# Side-chain preferences of a minibinder for a fungal NECAP PHear domain

The starting design is a helical minibinder of 64 residues, modelled against a fungal NECAP PHear domain-containing protein.

Target sequence: MMNAVADDEFESVLWIARECYVYRLPPRTSSAGYKAAEWGDMEAFLWKGRLRILERGSENDPTNSTKCFIRLEDADTGELFANCPYTLDGKSVEPVLDSSRYYVIRVEDATTGQRAFLGMGFPERSDSFDFNVALQDWTKFSFTEFFIFSFCS

Starting design: PRLSDEELRAEDRRQVDAAVAEYRRTGGSEAAAAALRSIFFQLLQNPVNDPVLYRYARELDKLR

A model of the two together, with the target as the first chain:
């Protein structure tokens, strides 16, 4: 049975990577950007699991805007390891300077609001390409919905 | 008064051990899982905690 307020939120999976690697970052030494070469041995990752890109929205939102999340999850159970609320300001996901397969992501603990920056990488370039396409597609969809809403309002 | 690095790591280890025990006791309740995540975020804030962080990242993967 449905309570319209309790059930007015929806969630869609935009993309899944079956495997991604998470790294501890050294202290930042430059505002010029990140280099994955500075993270040490890539085989010494902090965590390995799956990555899902999710879209969440509310049926009661007159703008029809949504929010995008990048979830790092246990590959077997789906239990959340870390969540990255995606933002368009370039501060939540930043590609590194020296590779097409690695990023720095800003994760946030929903319970405490604490944030952290982690290195994240994919085993294949094609995974990285698809990751970017999925985020870009969400961005284009959000812009299109905003434009239609603004134009019709 | 500040705690030494050794005392901070010991306290963090005790907090992790307690949270893991509660997770096991509850069969992985959402509250216990959230508490573990919050502790890992705390460990991420200070590099002095990296030995504890890496050890329990591996052990928590085994909790299913």
């Amino acid at each position: 049975m449905m309570n319209a307020v309790a059930d007015d939120e929806f969630e869609s999976v935009l993309w899944i990577a079956r495997e991604c690697y998470v790294y501890r970052l050294p202290p930042r030494t430059s505002s010029a950007g990140y280099k994955a070469a500075e993270w040490g041995d890539m085989e010494a990752f902090l965590w390995k699991g799956r990555l899902r890109i999710l879209e969440r929205g509310s049926e009661n939102d007159p703008t029809n805007s949504t929010k995008c999340f990048i979830r790092l999850e246990d590959a077997d159970t789906g239990e959340l390891f870390a969540n990255c609320p995606y933002t368009l300001d370039g501060k939540s996901v930043e590609p590194v300077l020296d590779s097409s397969r690695y990023y720095v992501i800003r994760v946030e603990d929903a319970t405490t609001g604490q944030r952290a920056f982690l290195g994240m990488g994919f085993p294949e370039r094609s995974d990285s390409f698809d990751f970017n396409v999925a985020l870009q597609d969400w961005t284009k969809f959000s812009f299109t919905e905003f434009f239609i809403f603004s134009f019709c309002s | 008064p500040r705690l030494s690095d050794e005392e901070l790591r010991a306290e963090d280890r005790r907090q992790v051990d307690a949270a893991v025990a509660e997770y096991r006791r509850t069969g992985g309740s959402e509250a216990a899982a959230a508490a573990l995540r919050s502790i890992f975020f705390q460990l991420l804030q200070n590099p002095v905690n990296d030995p504890v962080l890496y050890r329990y990242a591996r052990e928590l993967d085994k909790l299913r």

Helix 2 of the binder lays Phe41 across target Val107 to Asp109 and Gln114 to Ala116, and sets Leu44 against target Arg24, Ala116 and Leu118. Helix 3 covers target Arg24 and Leu46, while helix 1 reaches target Glu79. All structures and binding outcomes here come from computation rather than experiment.

Each round makes a swap in the reference, the best binder so far, and is judged against it.

## 1. Q45L

Q45L, in helix 2, is predicted to diminish binding. Both glutamine and leucine only graze target Gln114 and Arg115, so the contacts do not explain the loss.

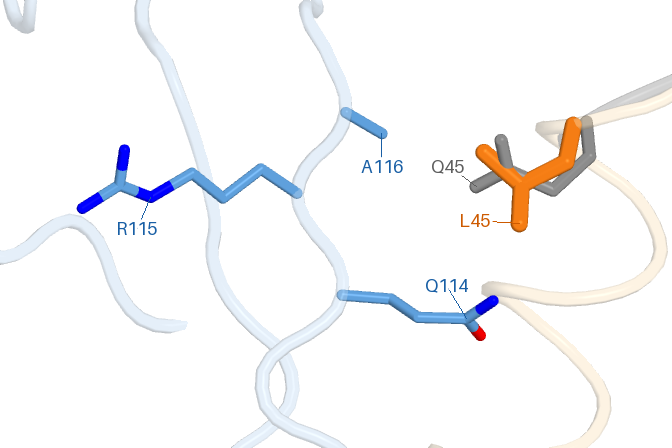
Q45L beside target Gln114, Arg115 and Ala116, with the old side chain gray, the new one orange and target residues blue. Dashes in these pictures mark polar contacts in a single prediction; the text follows the consensus of the predictions, so the two can differ.

## 2. S38H

With S38H, predicted affinity decreases. Ser38 in helix 2 hydrogen-bonds to target Asp109, whereas histidine merely brushes Asp109 and Thr112. A small hydroxyl probably meets this carboxylate at a geometry the larger ring cannot adopt.

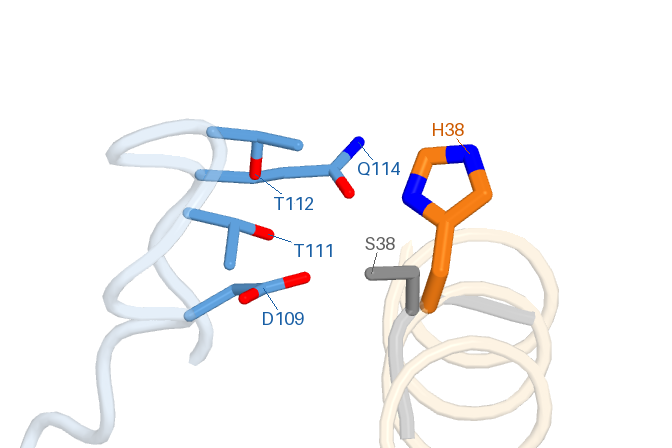
S38H with target Asp109, Thr111, Thr112 and Gln114.

## 3. L43S

L43S is predicted to destabilize the complex severely. Leu43 in helix 2 has only marginal contact with target Arg24, yet the serine variant cannot be placed reliably on the target. The leucine may matter mainly for the binder's own packing.

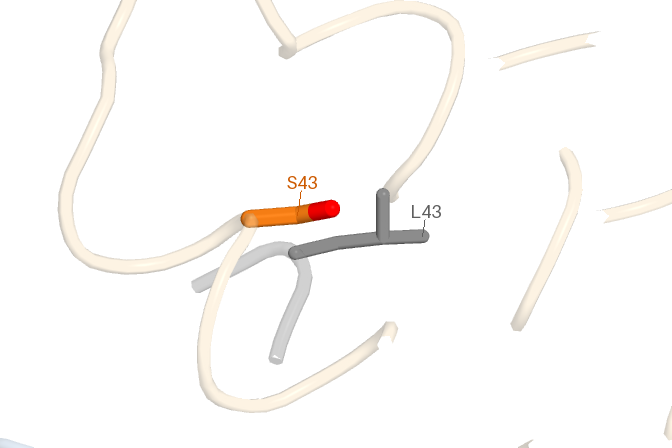
L43S, with no target residue near enough to be drawn.

## 4. L43Q

Predicted affinity also falls steeply with L43Q. Glutamine is closer to leucine in size and suits a helix better than serine, but the binding mode is again uncertain. Together, these polar replacements suggest that the position needs hydrophobic character, despite its slight contact with target Arg24.

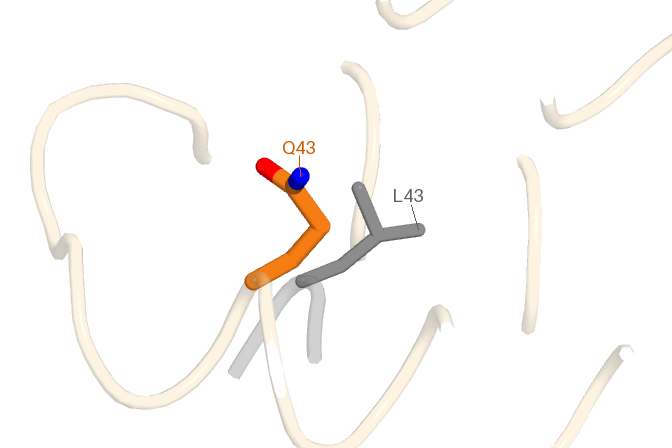
The Q45-neighbouring swap L43Q, shown without target residues because none lies close enough.

## 5. R58L

R58L is predicted to be highly damaging. Arg58 in helix 3 hydrogen-bonds to the backbone of target Phe45 and Leu46. Leucine has no side-chain donor, which may be why the variant finds no convincing placement.

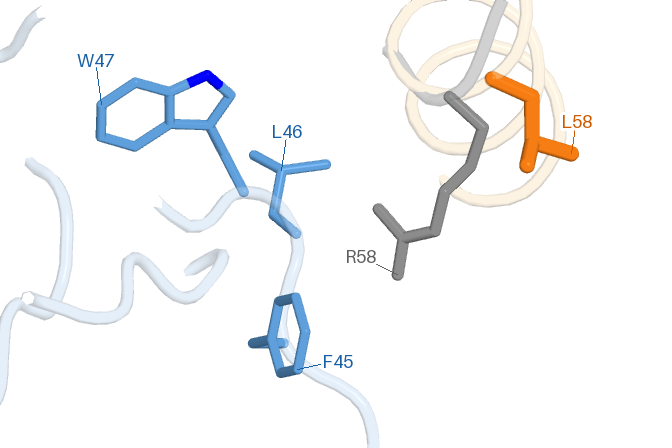
R58L near target Phe45, Leu46 and Trp47.

## 6. Y54Q

Y54Q is predicted to boost binding, and the variant becomes the reference. Tyr54 in helix 3 rests against target Arg24 and Leu46, while glutamine makes no persistent target contact. Binder Arg58 also loses its hydrogen bonds to the target backbone. These losses do not explain the gain, although removing the bulky ring may let the helix settle differently.

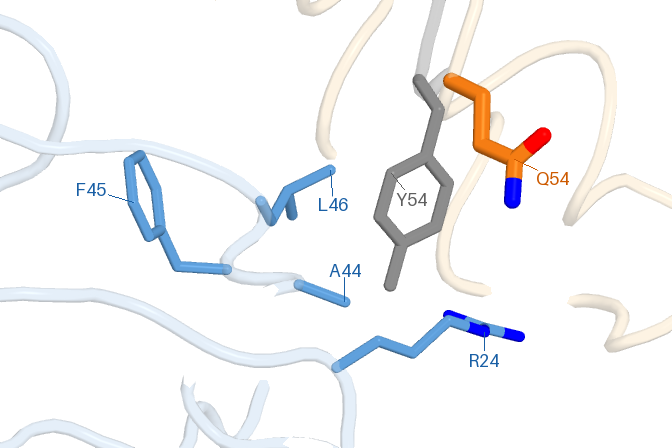
Y54Q with target Arg24, Ala44, Phe45 and Leu46.

## 7. D50Q

Predicted affinity decreases sharply with D50Q. Asp50 in helix 3 lies against target Arg24 and forms a salt bridge with it; with glutamine, no dependable arrangement emerges. Since the amide is polar but neutral, the negative charge appears to be the important feature.

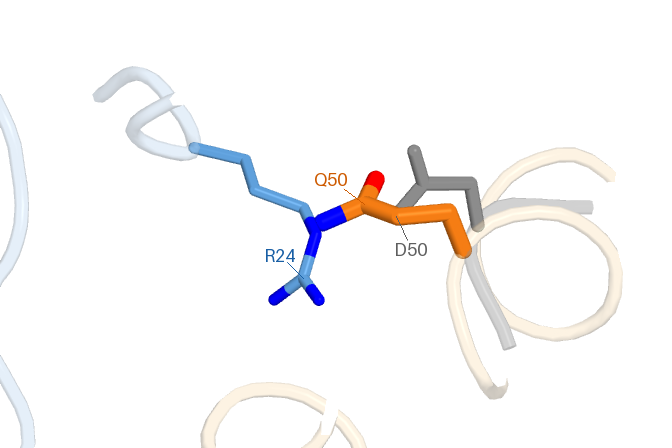
D50Q laid onto the reference pose, beside target Arg24.

## 8. R64V

R64V is predicted to diminish binding greatly. In the current reference, the binder's terminal Arg64 hydrogen-bonds to the backbone of target Lys48 and lies against Asp74 in a salt bridge. The valine variant has no well-defined position on the target, plausibly because a short, nonpolar side chain supplies neither reach nor charge.

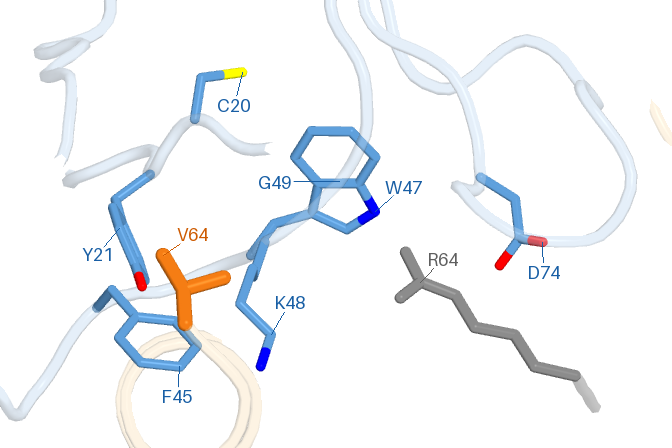
R64V overlaid on the reference pose, among target residues including Trp47, Lys48 and Asp74.

## 9. R37E

With R37E, predicted affinity falls far below that of the reference. Arg37 in helix 2 leans on target Leu80 and hydrogen-bonds to its backbone, whereas glutamate leaves the complex unresolved. Reversing the charge removes a donor and may cause repulsion from nearby target Glu108 and Asp109.

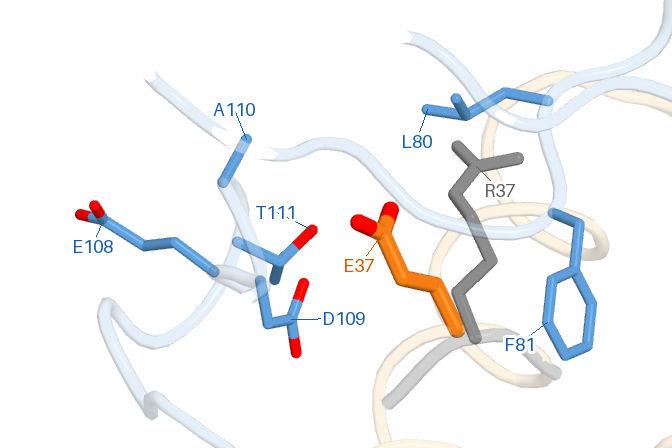
R37E superimposed on the reference pose, with target Leu80, Phe81 and Glu108 to Thr111.

## 10. Y23H

Y23H is predicted to stabilize the complex and is carried forward with Y54Q. Like tyrosine, histidine at this helix 1 position touches target Glu79 and hydrogen-bonds to it. In addition, binder Ala33 now meets Glu79, and binder Arg37 reaches target Phe81. The smaller ring may allow a closer approach while preserving the polar contact.

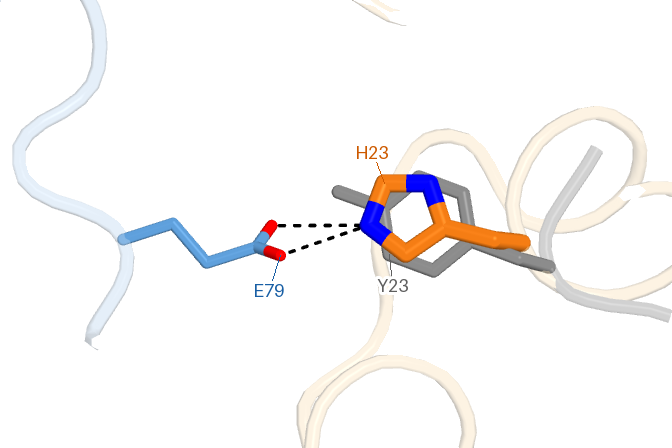
Y23H beside target Glu79.

## 11. Q45L

Repeated in the new reference, Q45L is predicted to be severely damaging. Either side chain still only skims target Gln114 and Arg115, and binder Asn46 gains a backbone hydrogen bond to target Arg24. The contacts again leave the penalty unexplained, though an exposed interface edge may favor a polar residue.

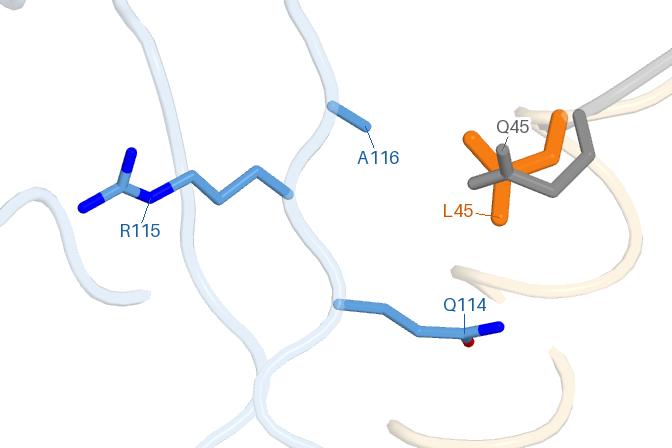
Q45L with target Gln114, Arg115 and Ala116.

## 12. R37M

R37M is predicted to destabilize the complex markedly. Binder Arg37 now lies over target Leu80 and Phe81 while bonding to the Leu80 backbone. Methionine offers a long, flexible chain, yet gives no reliable pose. Because both neutral and acidic replacements fare poorly, loss of the guanidinium group is a likelier cause than repulsion alone.

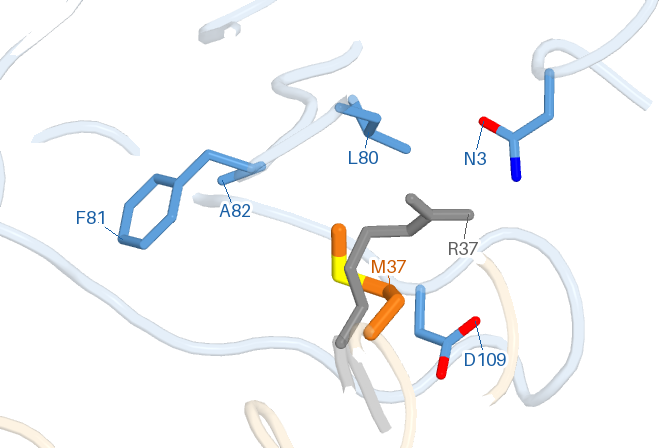
R37M among target Asn3, Leu80, Phe81, Ala82 and Asp109.

## 13. A33Y

A33Y brings a large decrease in predicted affinity. Ala33 in helix 2 sets its methyl group against target Glu79, and the tyrosine variant cannot be positioned with confidence. There is probably too little room for an aromatic ring against this loop.

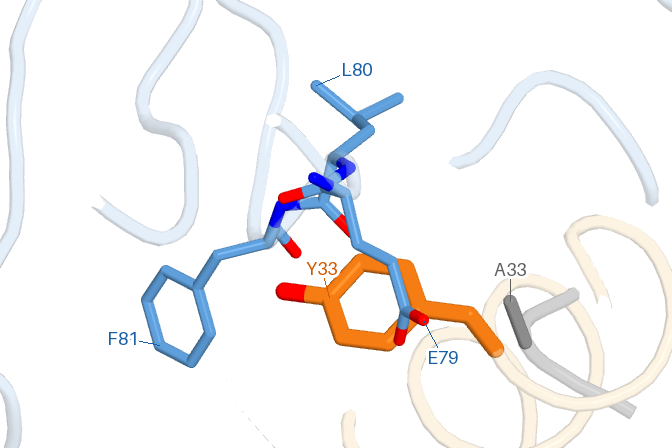
A33Y laid onto the reference pose, with target Glu79, Leu80 and Phe81.

## 14. F41I

F41I is predicted to be tolerated, with essentially no change, so the reference keeps Phe41. Isoleucine in helix 2 covers the same target patch apart from Glu108. Binder Gln45 gains a hydrogen bond to the backbone of target Arg115, while binder Arg64 loses its polar links to target Lys48 and Asp74. These changes may offset each other, and the patch seems to accept aliphatic as well as aromatic bulk.

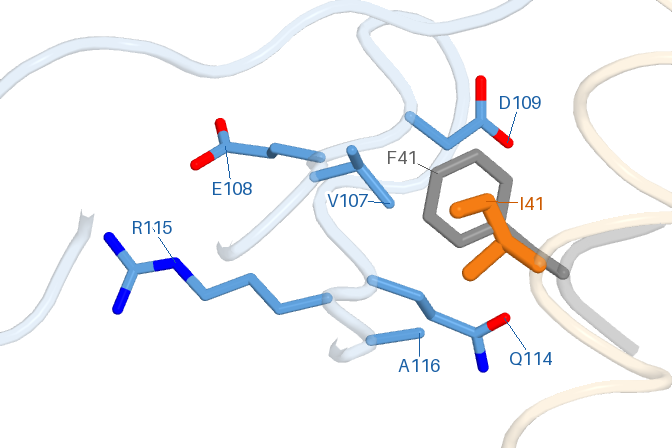
F41I against target Val107 to Asp109 and Gln114 to Ala116.

## 15. H23R

Predicted affinity falls substantially with H23R. Arginine forms a salt bridge with target Glu79 in place of histidine's hydrogen bond and packing. However, binder Ala33 parts from Glu79, and binder Arg37 loses both its bond to the target Leu80 backbone and its contact with Phe81. The long side chain may hold this region away from the target, outweighing the charge pairing.

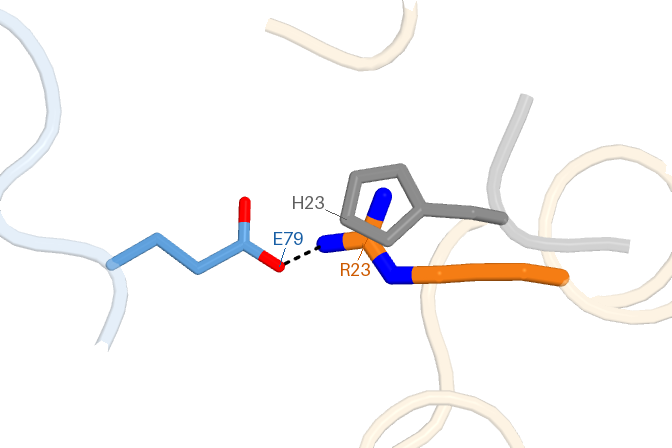
H23R next to target Glu79.

## 16. A57M

Predicted affinity rises with A57M, and the swap is kept. Ala57 in helix 3 touches only target Leu46, whereas methionine also extends to Trp47 and Phe81. Binder Leu44 loses contact with target Ala116, and binder Arg64 gives up its bond to the target Lys48 backbone. Fuller coverage of the hydrophobic surface probably more than compensates.

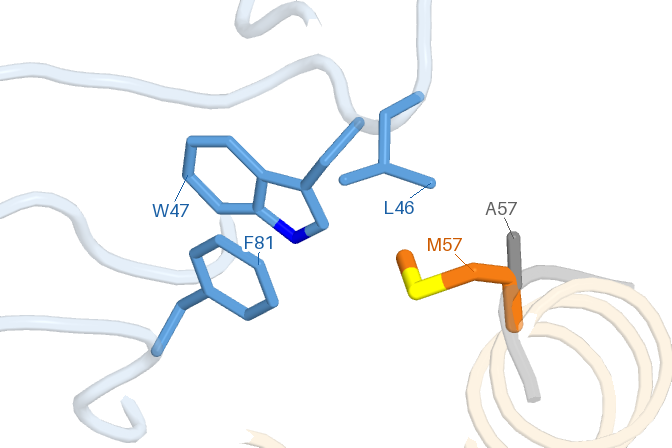
A57M with target Leu46, Trp47 and Phe81.

## The best design and what the target favors

The best design combines Y23H, Y54Q and A57M. Its predicted affinity is far above that of the start, and its interface is modelled with confidence.

Final sequence: PRLSDEELRAEDRRQVDAAVAEHRRTGGSEAAAAALRSIFFQLLQNPVNDPVLQRYMRELDKLR

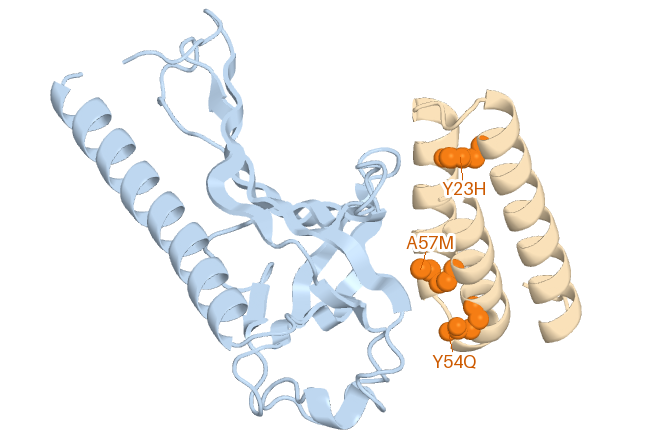
The whole final complex, with the target pale blue, the binder pale orange and the side chains changed by Y23H, Y54Q and A57M as orange spheres.

The predictions favor a hydrophobic center over target Leu46, Trp47, Phe81 and Leu118, supplied by binder Phe40, Leu44, Leu53, Met57 and Leu60. Of these, only position 57 is varied, and there methionine is preferred to alanine. Over the neighboring patch around target Val107 and Ala116, binder position 41 accepts phenylalanine or isoleucine.

Around this center, the predictions favor closely matched polar groups on the binder: compact His23 at target Glu79, Arg37 at the target Leu80 backbone, small Ser38 at target Asp109, acidic Asp50 at target Arg24 and basic Arg64 at target Asp74. They also favor Leu43, Gln45 and Gln54, which make little direct contact, and Arg58, although it is tested only before its hydrogen bonds are lost.

The changes to avoid, according to the predictions, are removing the charges at binder positions 37, 50 and 64, placing rings at 33 or 38, making 43 polar and putting leucine at 45. Arginine at 23 is also disfavored, suggesting that a new salt bridge is a poor trade when neighboring contacts are lost.